Designing a minibinder against AdcC

How can a small helical protein grip a surface where oily side chains, charged groups and exposed loop backbone lie side by side? Covering the oily parts is favorable, but any polar group stripped of its water needs a new partner. That is the problem at this site on AdcC, a putative ATP-binding protein of a bacterial zinc transport system. All structures and binding effects here are computed, not measured.

The target sequence: MSLIKIENASLGYEGKTVVNDISVDIKEKDYICIVGENGSGKTTLMKALLGLLKPLSGSITYGDGLRQNEIGYLPQSSDIQRDFPASVSEVVLSGCLNKKHTFFYSKEQKKTAAENMKLTGIYDLRKKCFRELSGGQRQRVMLARALCATHKLLILDEPVTGLDPMAMADMYALIKKLNESGITIIMVSHDVNSAVSNASKILHLAKNWYFYGTAHQYLHSDAGKRFILSDCPCDECQHRVHGGAKNV

The starting binder, 69 residues long: MSPEERRLAAELAAARAEVERLVEQLRRAEASGDDSRRNRARQKQLRMQIAVGQHMIEILQLLLAPDDQ

Predicted structure:
């Protein structure tokens, strides 16, 4: 079932097209990684998916159960203010708001925030001040905040950049677990090898072309072969590479 | 800078100024020595407003972000 459908959309700003004539069908439970070099249109596409940028031409259509303000967003770590006095729970709860009651949260909103803090492994930190956290802990808090908007779709802007290797691995594992629970994931990254290892679908943006398809299709495409050094991990390719045994 | 970019930059500056104002009010409430339930409730209200304001700043930063970084 389509969650977001992009049909012949050109995206950009007055006087400048950044992404030209893109058609992409994003389905529920997809785990999509958007990759490409700087200037390829990743941020522009992310703004459009969030409903913050109207396409210059073509259309972007949201499924019946998805409102634009019900998309969870994780900003880049460089955009996150580290030194403000709010507690972890107060930061997470700020994701539940639709502007109506900035200082009064319903029992249900508090319950949802607690559940999201447990899902992201930071519930025990809920009373600590946000500024006291490590980079990995801050990212988990921000992910819990994004989950307060919805459990349907998360857009993650370079969620592992700047993390040490252990925190990075833990974050990928958490994101995969969230996707397996039924949440649609759109991750923006400029690391193609990590994208193929973690995502089910790849959207590769370049200035004059794009690729959209499964990680398997990408690895066997001209684009994938130019940018990926590792072999395809799928069962079919592993059988052929390992002498054609048919026991899987 | 385009007129829209100027408008968004002004909104971002205003949002940052509002968060700074709220942080100063929180500092004063903390430094007052007032241990009452009313003052603790005000401090919590200020912290919530700061968290919401920071979220708004992040959205405005995204809107102003160029595609090249």
């Amino acid at each position: 079932m389509s969650l977001i459908k992009i049909e012949n959309a050109s995206l950009g700003y007055e006087g400048k097209t950044v992404v030209n004539d893109i058609s992409v069908d994003i389905k529920e439970k997809d785990y999509i990684c958007i990759v490409g070099e700087n200037g390829s249109g990743k941020t522009t596409l992310m703004k459009a998916l969030l409903g913050l940028l109207k396409p210059l031409s073509g259309s972007i259509t949201y499924g019946d159960g998805l409102r634009q303000n019900e998309i969870g967003y994780l900003p880049q770590s460089s955009d996150i203010q580290r030194d403000f006095p709010a507690s972890v729970s107060e930061v997470v709860l700020s994701g539940c708001l639709n502007k109506k009651h900035t200082f009064f949260y319903s029992k249900e909103q508090k319950k949802t925030a607690a559940e999201n803090m447990k899902l992201t492994g930071i519930y025990d930190l809920r009373k600590k001040c946000f500024r006291e956290l490590s980079g990995g802990q801050r990212q988990r808090v921000m992910l819990a905040r994004a989950l307060c908007a919805t459990h349907k779709l998360l857009i993650l802007d370079e969620p592992v950049t700047g993390l040490d290797p252990m925190a990075m691995a833990d974050m990928y594992a958490l994101i995969k677990k969230l996707n397996e629970s039924g949440i649609t994931i759109i991750m923006v990254s400029h690391d193609v090898n990590s994208a193929v290892s973690n995502a089910s679908k790849i959207l590769h943006l370049a200035k004059n072309w794009y690729f959209y398809g499964t990680a398997h299709q990408y690895l066997h495409s001209d684009a994938g072969k130019r940018f990926i050094l590792s072999d395809c991990p799928c069962d079919e390719c592993q059988h052929r590479v390992h002498g054609g045994a048919k026991n899987v | 800078m385009s007129p829209e970019e100027r408008r968004l930059a002004a909104e971002l500056a205003a949002a940052r100024a509002e968060v700074e104002r709220l942080v100063e009010q929180l500092r004063r409430a903390e430094a007052s020595g007032d241990d009452s339930r009313r003052n603790r409730a005000r401090q919590k209200q200020l912290r919530m407003q700061i968290a919401v304001g920071q979220h708004m700043i992040e959205i405005l930063q995204l809107l102003l972000a160029p595609d090249d970084q």

Each step mutates the reference, meaning the best design so far, and is compared with it. Residues belong to the binder unless marked as the target's.

1. Do Gln54 to Arg and Gln69 to Phe damage binding? Prediction: They do; binding suffers. In helix 2, Arg54 rests against target Phe84 as the glutamine does, but brings a charge without forming a salt bridge. At the tip of the tail, Phe69 gives up faint contacts and finds no lasting partner. Either mutation could be responsible, and the start remains the reference.

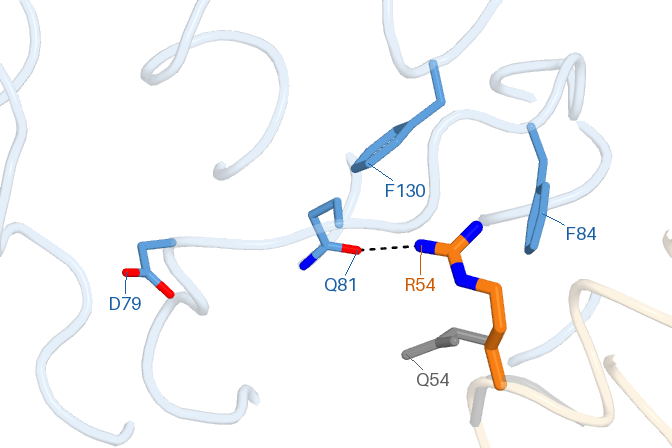
Gln54 to Arg, with the old side chain gray, the new one orange, and target Asp79, Gln81, Phe84 and Phe130 blue. The close-ups each come from a single predicted structure, whose polar contacts are dashed; the discussion ignores those that don't recur across predictions.

2. Do Val23 to Trp and Leu26 to Phe compromise binding relative to the reference? Prediction: No, they improve it. In helix 1, Val23 has no stable hold on AdcC, whereas the tryptophan reaches target Gln81, Asp83, Phe84 and Pro85. Phe26 takes over the leucine's contact with target Pro85. Wider coverage of this loop plausibly explains the gain, though the mutations are not tested separately. Both carry forward.

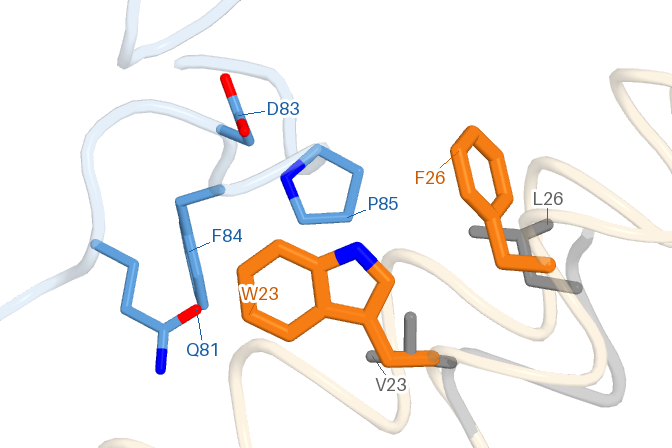
Val23 to Trp and Leu26 to Phe, beside target Gln81, Asp83, Phe84 and Pro85.

3. What should we expect from Glu58 to His? Prediction: Likely impaired binding. Glu58, in helix 2, forms a salt bridge with target Arg145. Histidine, usually neutral, lies against target Pro75 and Asp79 instead, and the binder shifts position. The new packing apparently cannot replace the charge pair, so Glu58 stays.

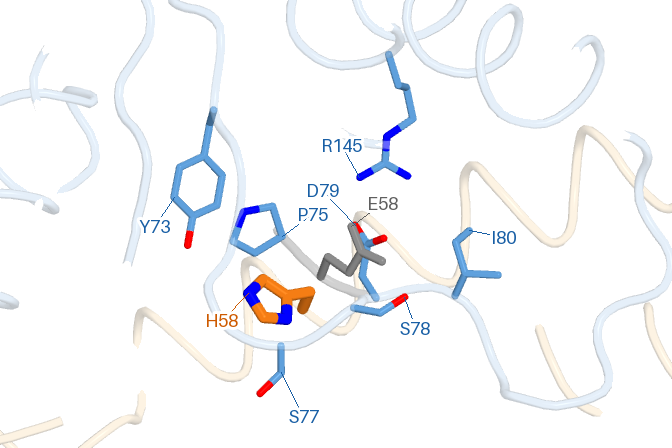
Glu58 to His, among target Pro75, Asp79 and Arg145.

4. Is binding damaged by Glu58 to Gln with Asp67 to Phe? Prediction: It is; binding suffers greatly. The salt bridge to target Arg145 becomes a hydrogen bond. In the tail, Asp67 touches target Val18 and hydrogen-bonds to target Thr44, while the phenyl ring cannot make that bond and only grazes target Tyr13 and Val18. Two polar anchors seem to weaken at once, and neither mutation is kept.

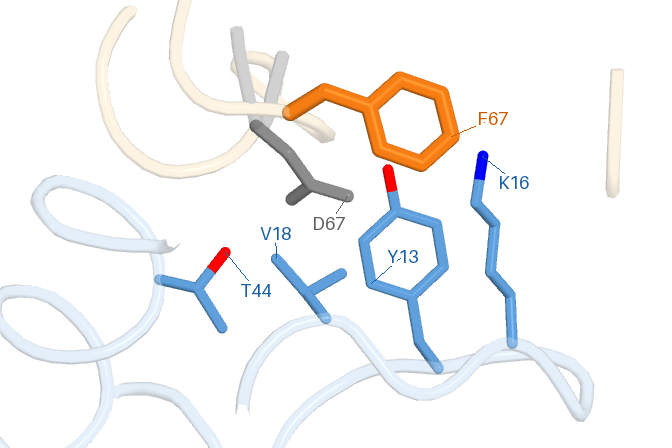
Asp67 to Phe, near target Tyr13, Val18 and Thr44.

5. Do Val52 to Met and Asp68 to Thr compromise binding? Prediction: No, they roughly match the reference. Val52 in helix 2 sits against target Ser94, which the longer methionine merely brushes. In the tail, Thr68 turns a light contact with target Gly39 into a hydrogen bond between backbones. The effects may cancel, or both may be small. The reference stands.

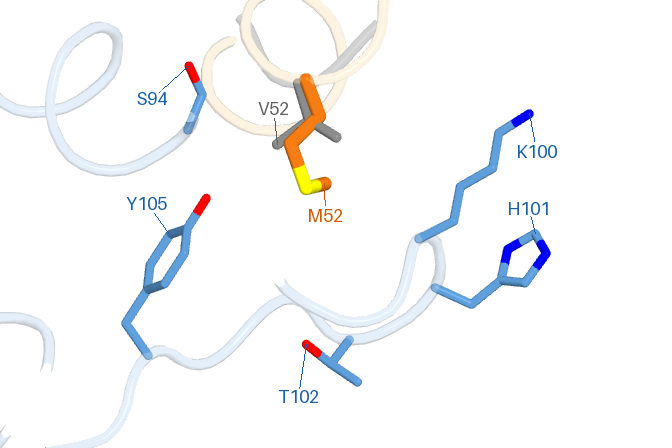
Val52 to Met, with target Ser94, Thr102 and Tyr105.

6. What is the expected outcome of Glu58 to Val? Prediction: Likely weaker binding than the reference. Short, nonpolar valine meets target Pro75 and Asp79 but cannot pair with target Arg145. The binder moves, and Trp23 loses touch with target Gln81 and Asp83, suggesting that the salt bridge also helps position distant residues. Valine is dropped.

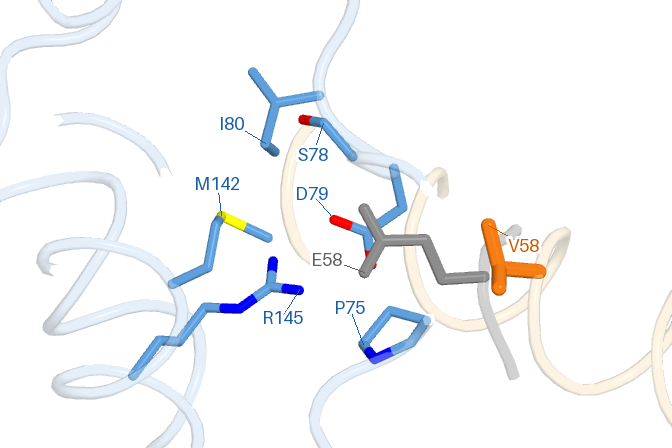
Glu58 to Val, beside target Pro75, Asp79 and Arg145.

7. Does Glu58 to Gln alone damage binding? Prediction: It does; binding declines. Glutamine has nearly the shape of glutamate and hydrogen-bonds to target Arg145, so the missing negative charge is the likeliest cause. The loss is smaller than in step 4, which implies that Asp67 to Phe adds its own cost there. We keep the glutamate.

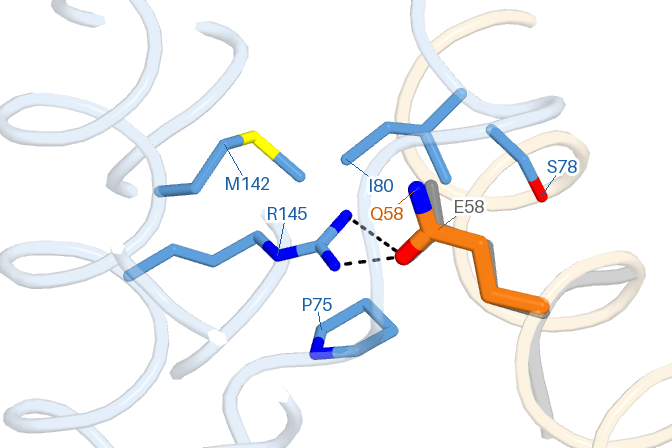
Glu58 to Gln, with target Pro75, Met142 and Arg145.

8. Is binding compromised by Ala51 to Gly with Glu58 to Lys? Prediction: Yes, severely. The variant cannot be placed reliably on AdcC, so we can reason only from the old contacts. Lysine would face target Arg145 with a like charge. Glycine could loosen helix 2 where Ala51 lightly meets target Phe84, Val91 and Ser94. Both are discarded.

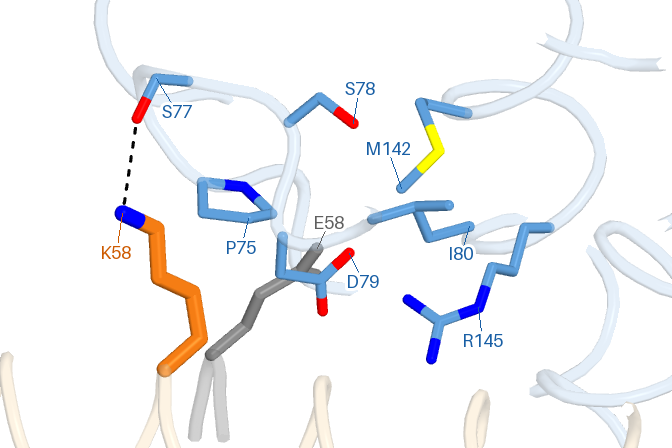
Glu58 to Lys, near target Asp79, Met142 and Arg145.

9. How should Glu58 to Met with Leu63 to Phe fare? Prediction: Likely far worse than the reference. Methionine trades the salt bridge for packing against target Tyr73, Pro75 and Asp79, while Ile50 loses target Pro85 and Gln54 loses target Phe84. Late in helix 2, Phe63 keeps the leucine's contact with target Leu52. The lost charge probably contributes, but the ring's share is unknown. Neither carries forward.

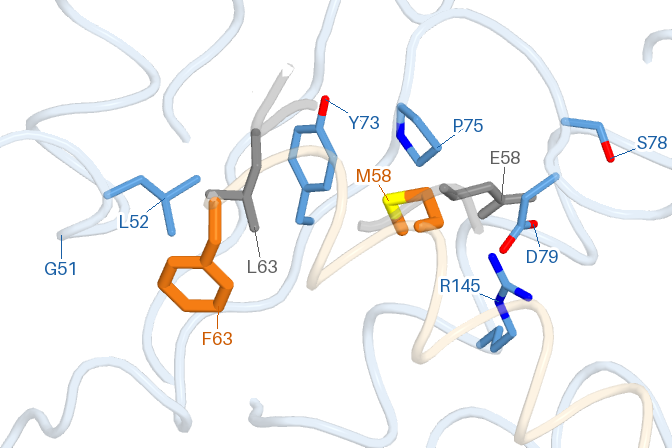
Glu58 to Met and Leu63 to Phe, with target Leu52, Tyr73, Pro75 and Arg145.

10. Do Phe26 to Asp and Leu62 to Val harm binding? Prediction: They don't; binding is about stable. Asp26 only skims target Pro85, which the ring covers. In helix 2, the shorter Val62 retains target Tyr73 but releases target Lys47 and Leu52. Arg47 also loses its salt bridge to target Glu90. New contacts from Met48 and Glu58 may compensate, though the contacts alone do not explain such tolerance. The reference is unchanged.

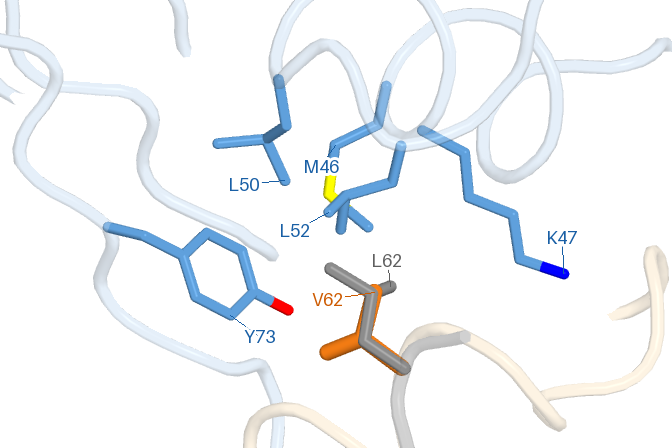
Leu62 to Val, among target Lys47, Leu52 and Tyr73.

11. Does Gln54 to Gly compromise binding? Prediction: Yes, it weakens it. Gln54 lies against target Ile80 and Phe84, whereas glycine is left with faint contact to target Gln81 and Phe84. Lost packing and a more flexible helix are both plausible costs. Given step 1, simply having a long side chain may not suffice either. Gln54 stays.

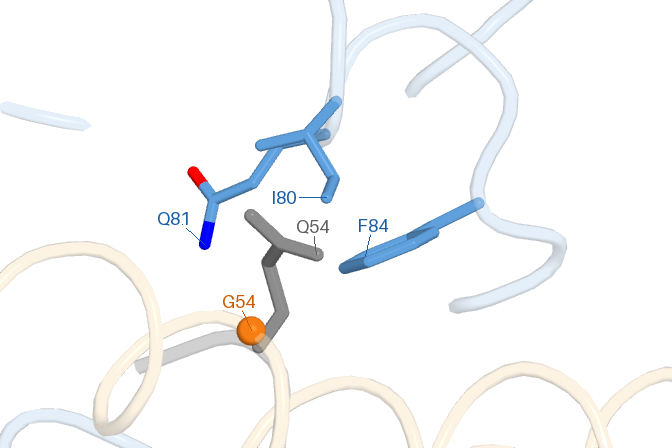
Gln54 to Gly, beside target Ile80, Gln81 and Phe84.

12. What do we expect of Ile50 to Met? Prediction: Likely improved binding. Both side chains reach from helix 2 to target Phe84 and Pro85, so a change of partners does not explain the gain. Perhaps flexible, unbranched methionine fits the two rings more closely. Met50 joins the reference.

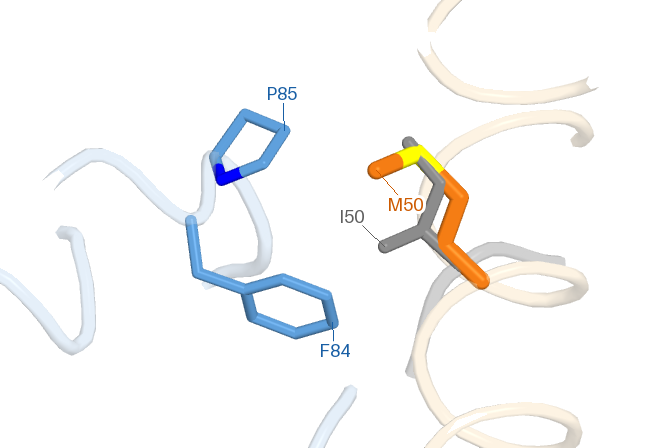
Ile50 to Met, against target Phe84 and Pro85.

13. Do Phe26 to Leu and His55 to Ile damage binding? Prediction: They don't; binding improves. Position 26 returns to leucine and still touches target Pro85. In helix 2, His55 hydrogen-bonds to the backbone of target Ser94 and contacts target Leu97 and Arg145. Isoleucine gives up that bond and settles against target Ser94 and Arg145. A nonpolar side chain may be cheaper to bury here, but neither mutation is isolated. Both carry forward.

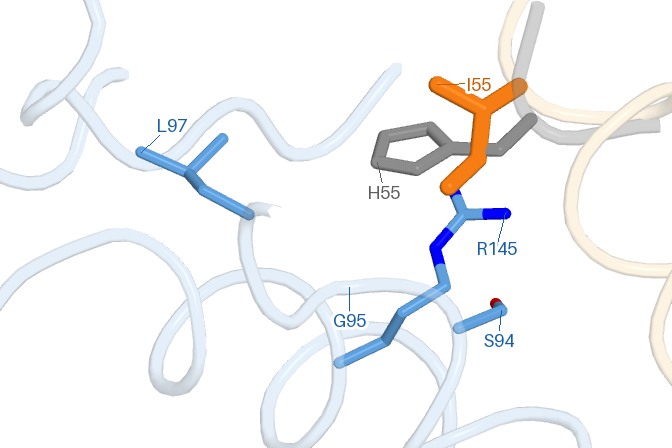
His55 to Ile, with target Ser94, Gly95, Leu97 and Arg145.

14. Do Ala51 to Ile and Leu63 to Tyr compromise binding? Prediction: Yes, by a wide margin. No dependable bound arrangement emerges. Ala51 lies close to target Phe84, Glu90, Val91 and Ser94, where isoleucine may not fit. Tyrosine could disturb the way position 63 rests on target Leu52 and makes a backbone hydrogen bond with target Lys47. Neither is kept.

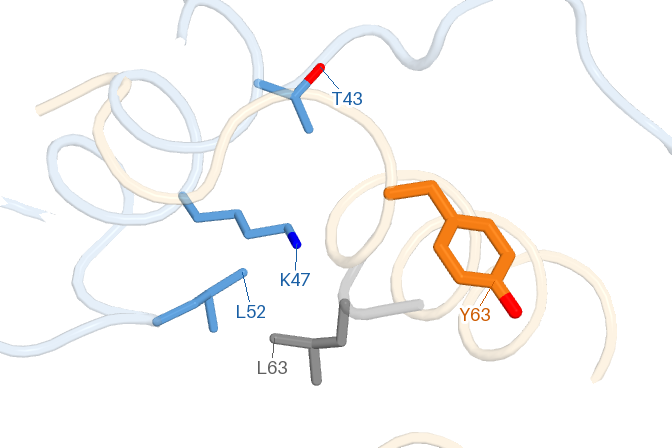
Leu63 to Tyr, laid onto the reference's pose, near target Thr43, Lys47 and Leu52.

15. What outcome should follow from Gln45 to Leu with Met50 to Ala? Prediction: Likely much weaker binding. The placement is too uncertain to read new contacts. Alanine would remove most of the side chain covering target Phe84 and Pro85, while leucine alters the helix 2 contact with target Phe103. The first explanation agrees with step 12, but either mutation may contribute. The reference holds.

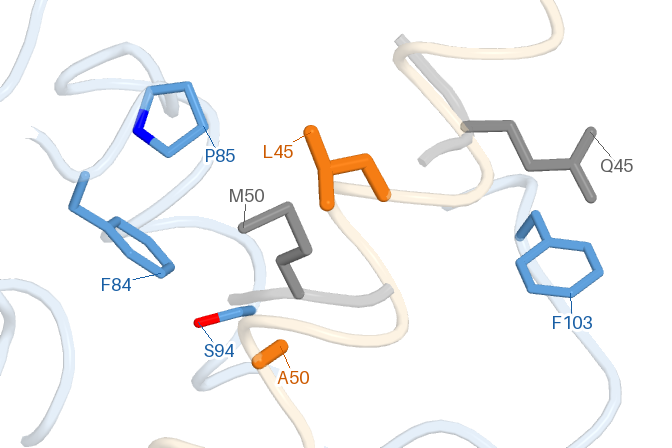
Met50 to Ala and Gln45 to Leu, laid onto the reference's pose, with target Phe84, Pro85 and Phe103.

The best design overall comes from step 13 and differs from the start by Val23 to Trp, Ile50 to Met and His55 to Ile. It is predicted to bind far better than the start, with a confidently modelled interface.

Its sequence: MSPEERRLAAELAAARAEVERLWEQLRRAEASGDDSRRNRARQKQLRMQMAVGQIMIEILQLLLAPDDQ

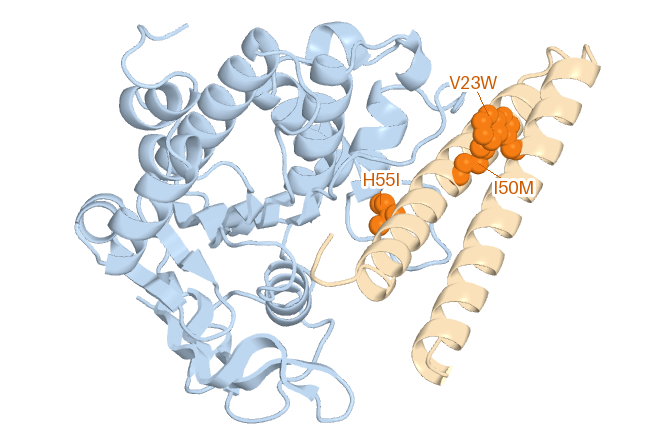
The final complex, with the target pale blue, the binder pale orange, and side chains that differ from the start as orange spheres.

So what does AdcC want from a binder? The predictions favor generous nonpolar cover over target Phe84 and Pro85, supplied by Trp23 and Met50, with Gln54 alongside on target Ile80. They favor a negative charge at position 58, facing target Arg145, since every variant lacking that glutamate fares worse. The favored design also places nonpolar Ile55 against target Ser94, Leu63 against target Leu52, and a hydrogen-bonding Asp67 at target Thr44.

Positions 26, 52, 62 and 68 appear more forgiving, although they are tested only in pairs. The predictions argue against neutralizing Glu58, stripping the side chain from Gln54, or replacing Asp67 with an oily ring. With less certainty, because the mutations come together, they also warn against a positive charge at 54 or 58, a small residue at 50, an aromatic at 63, and either shrinking or enlarging Ala51.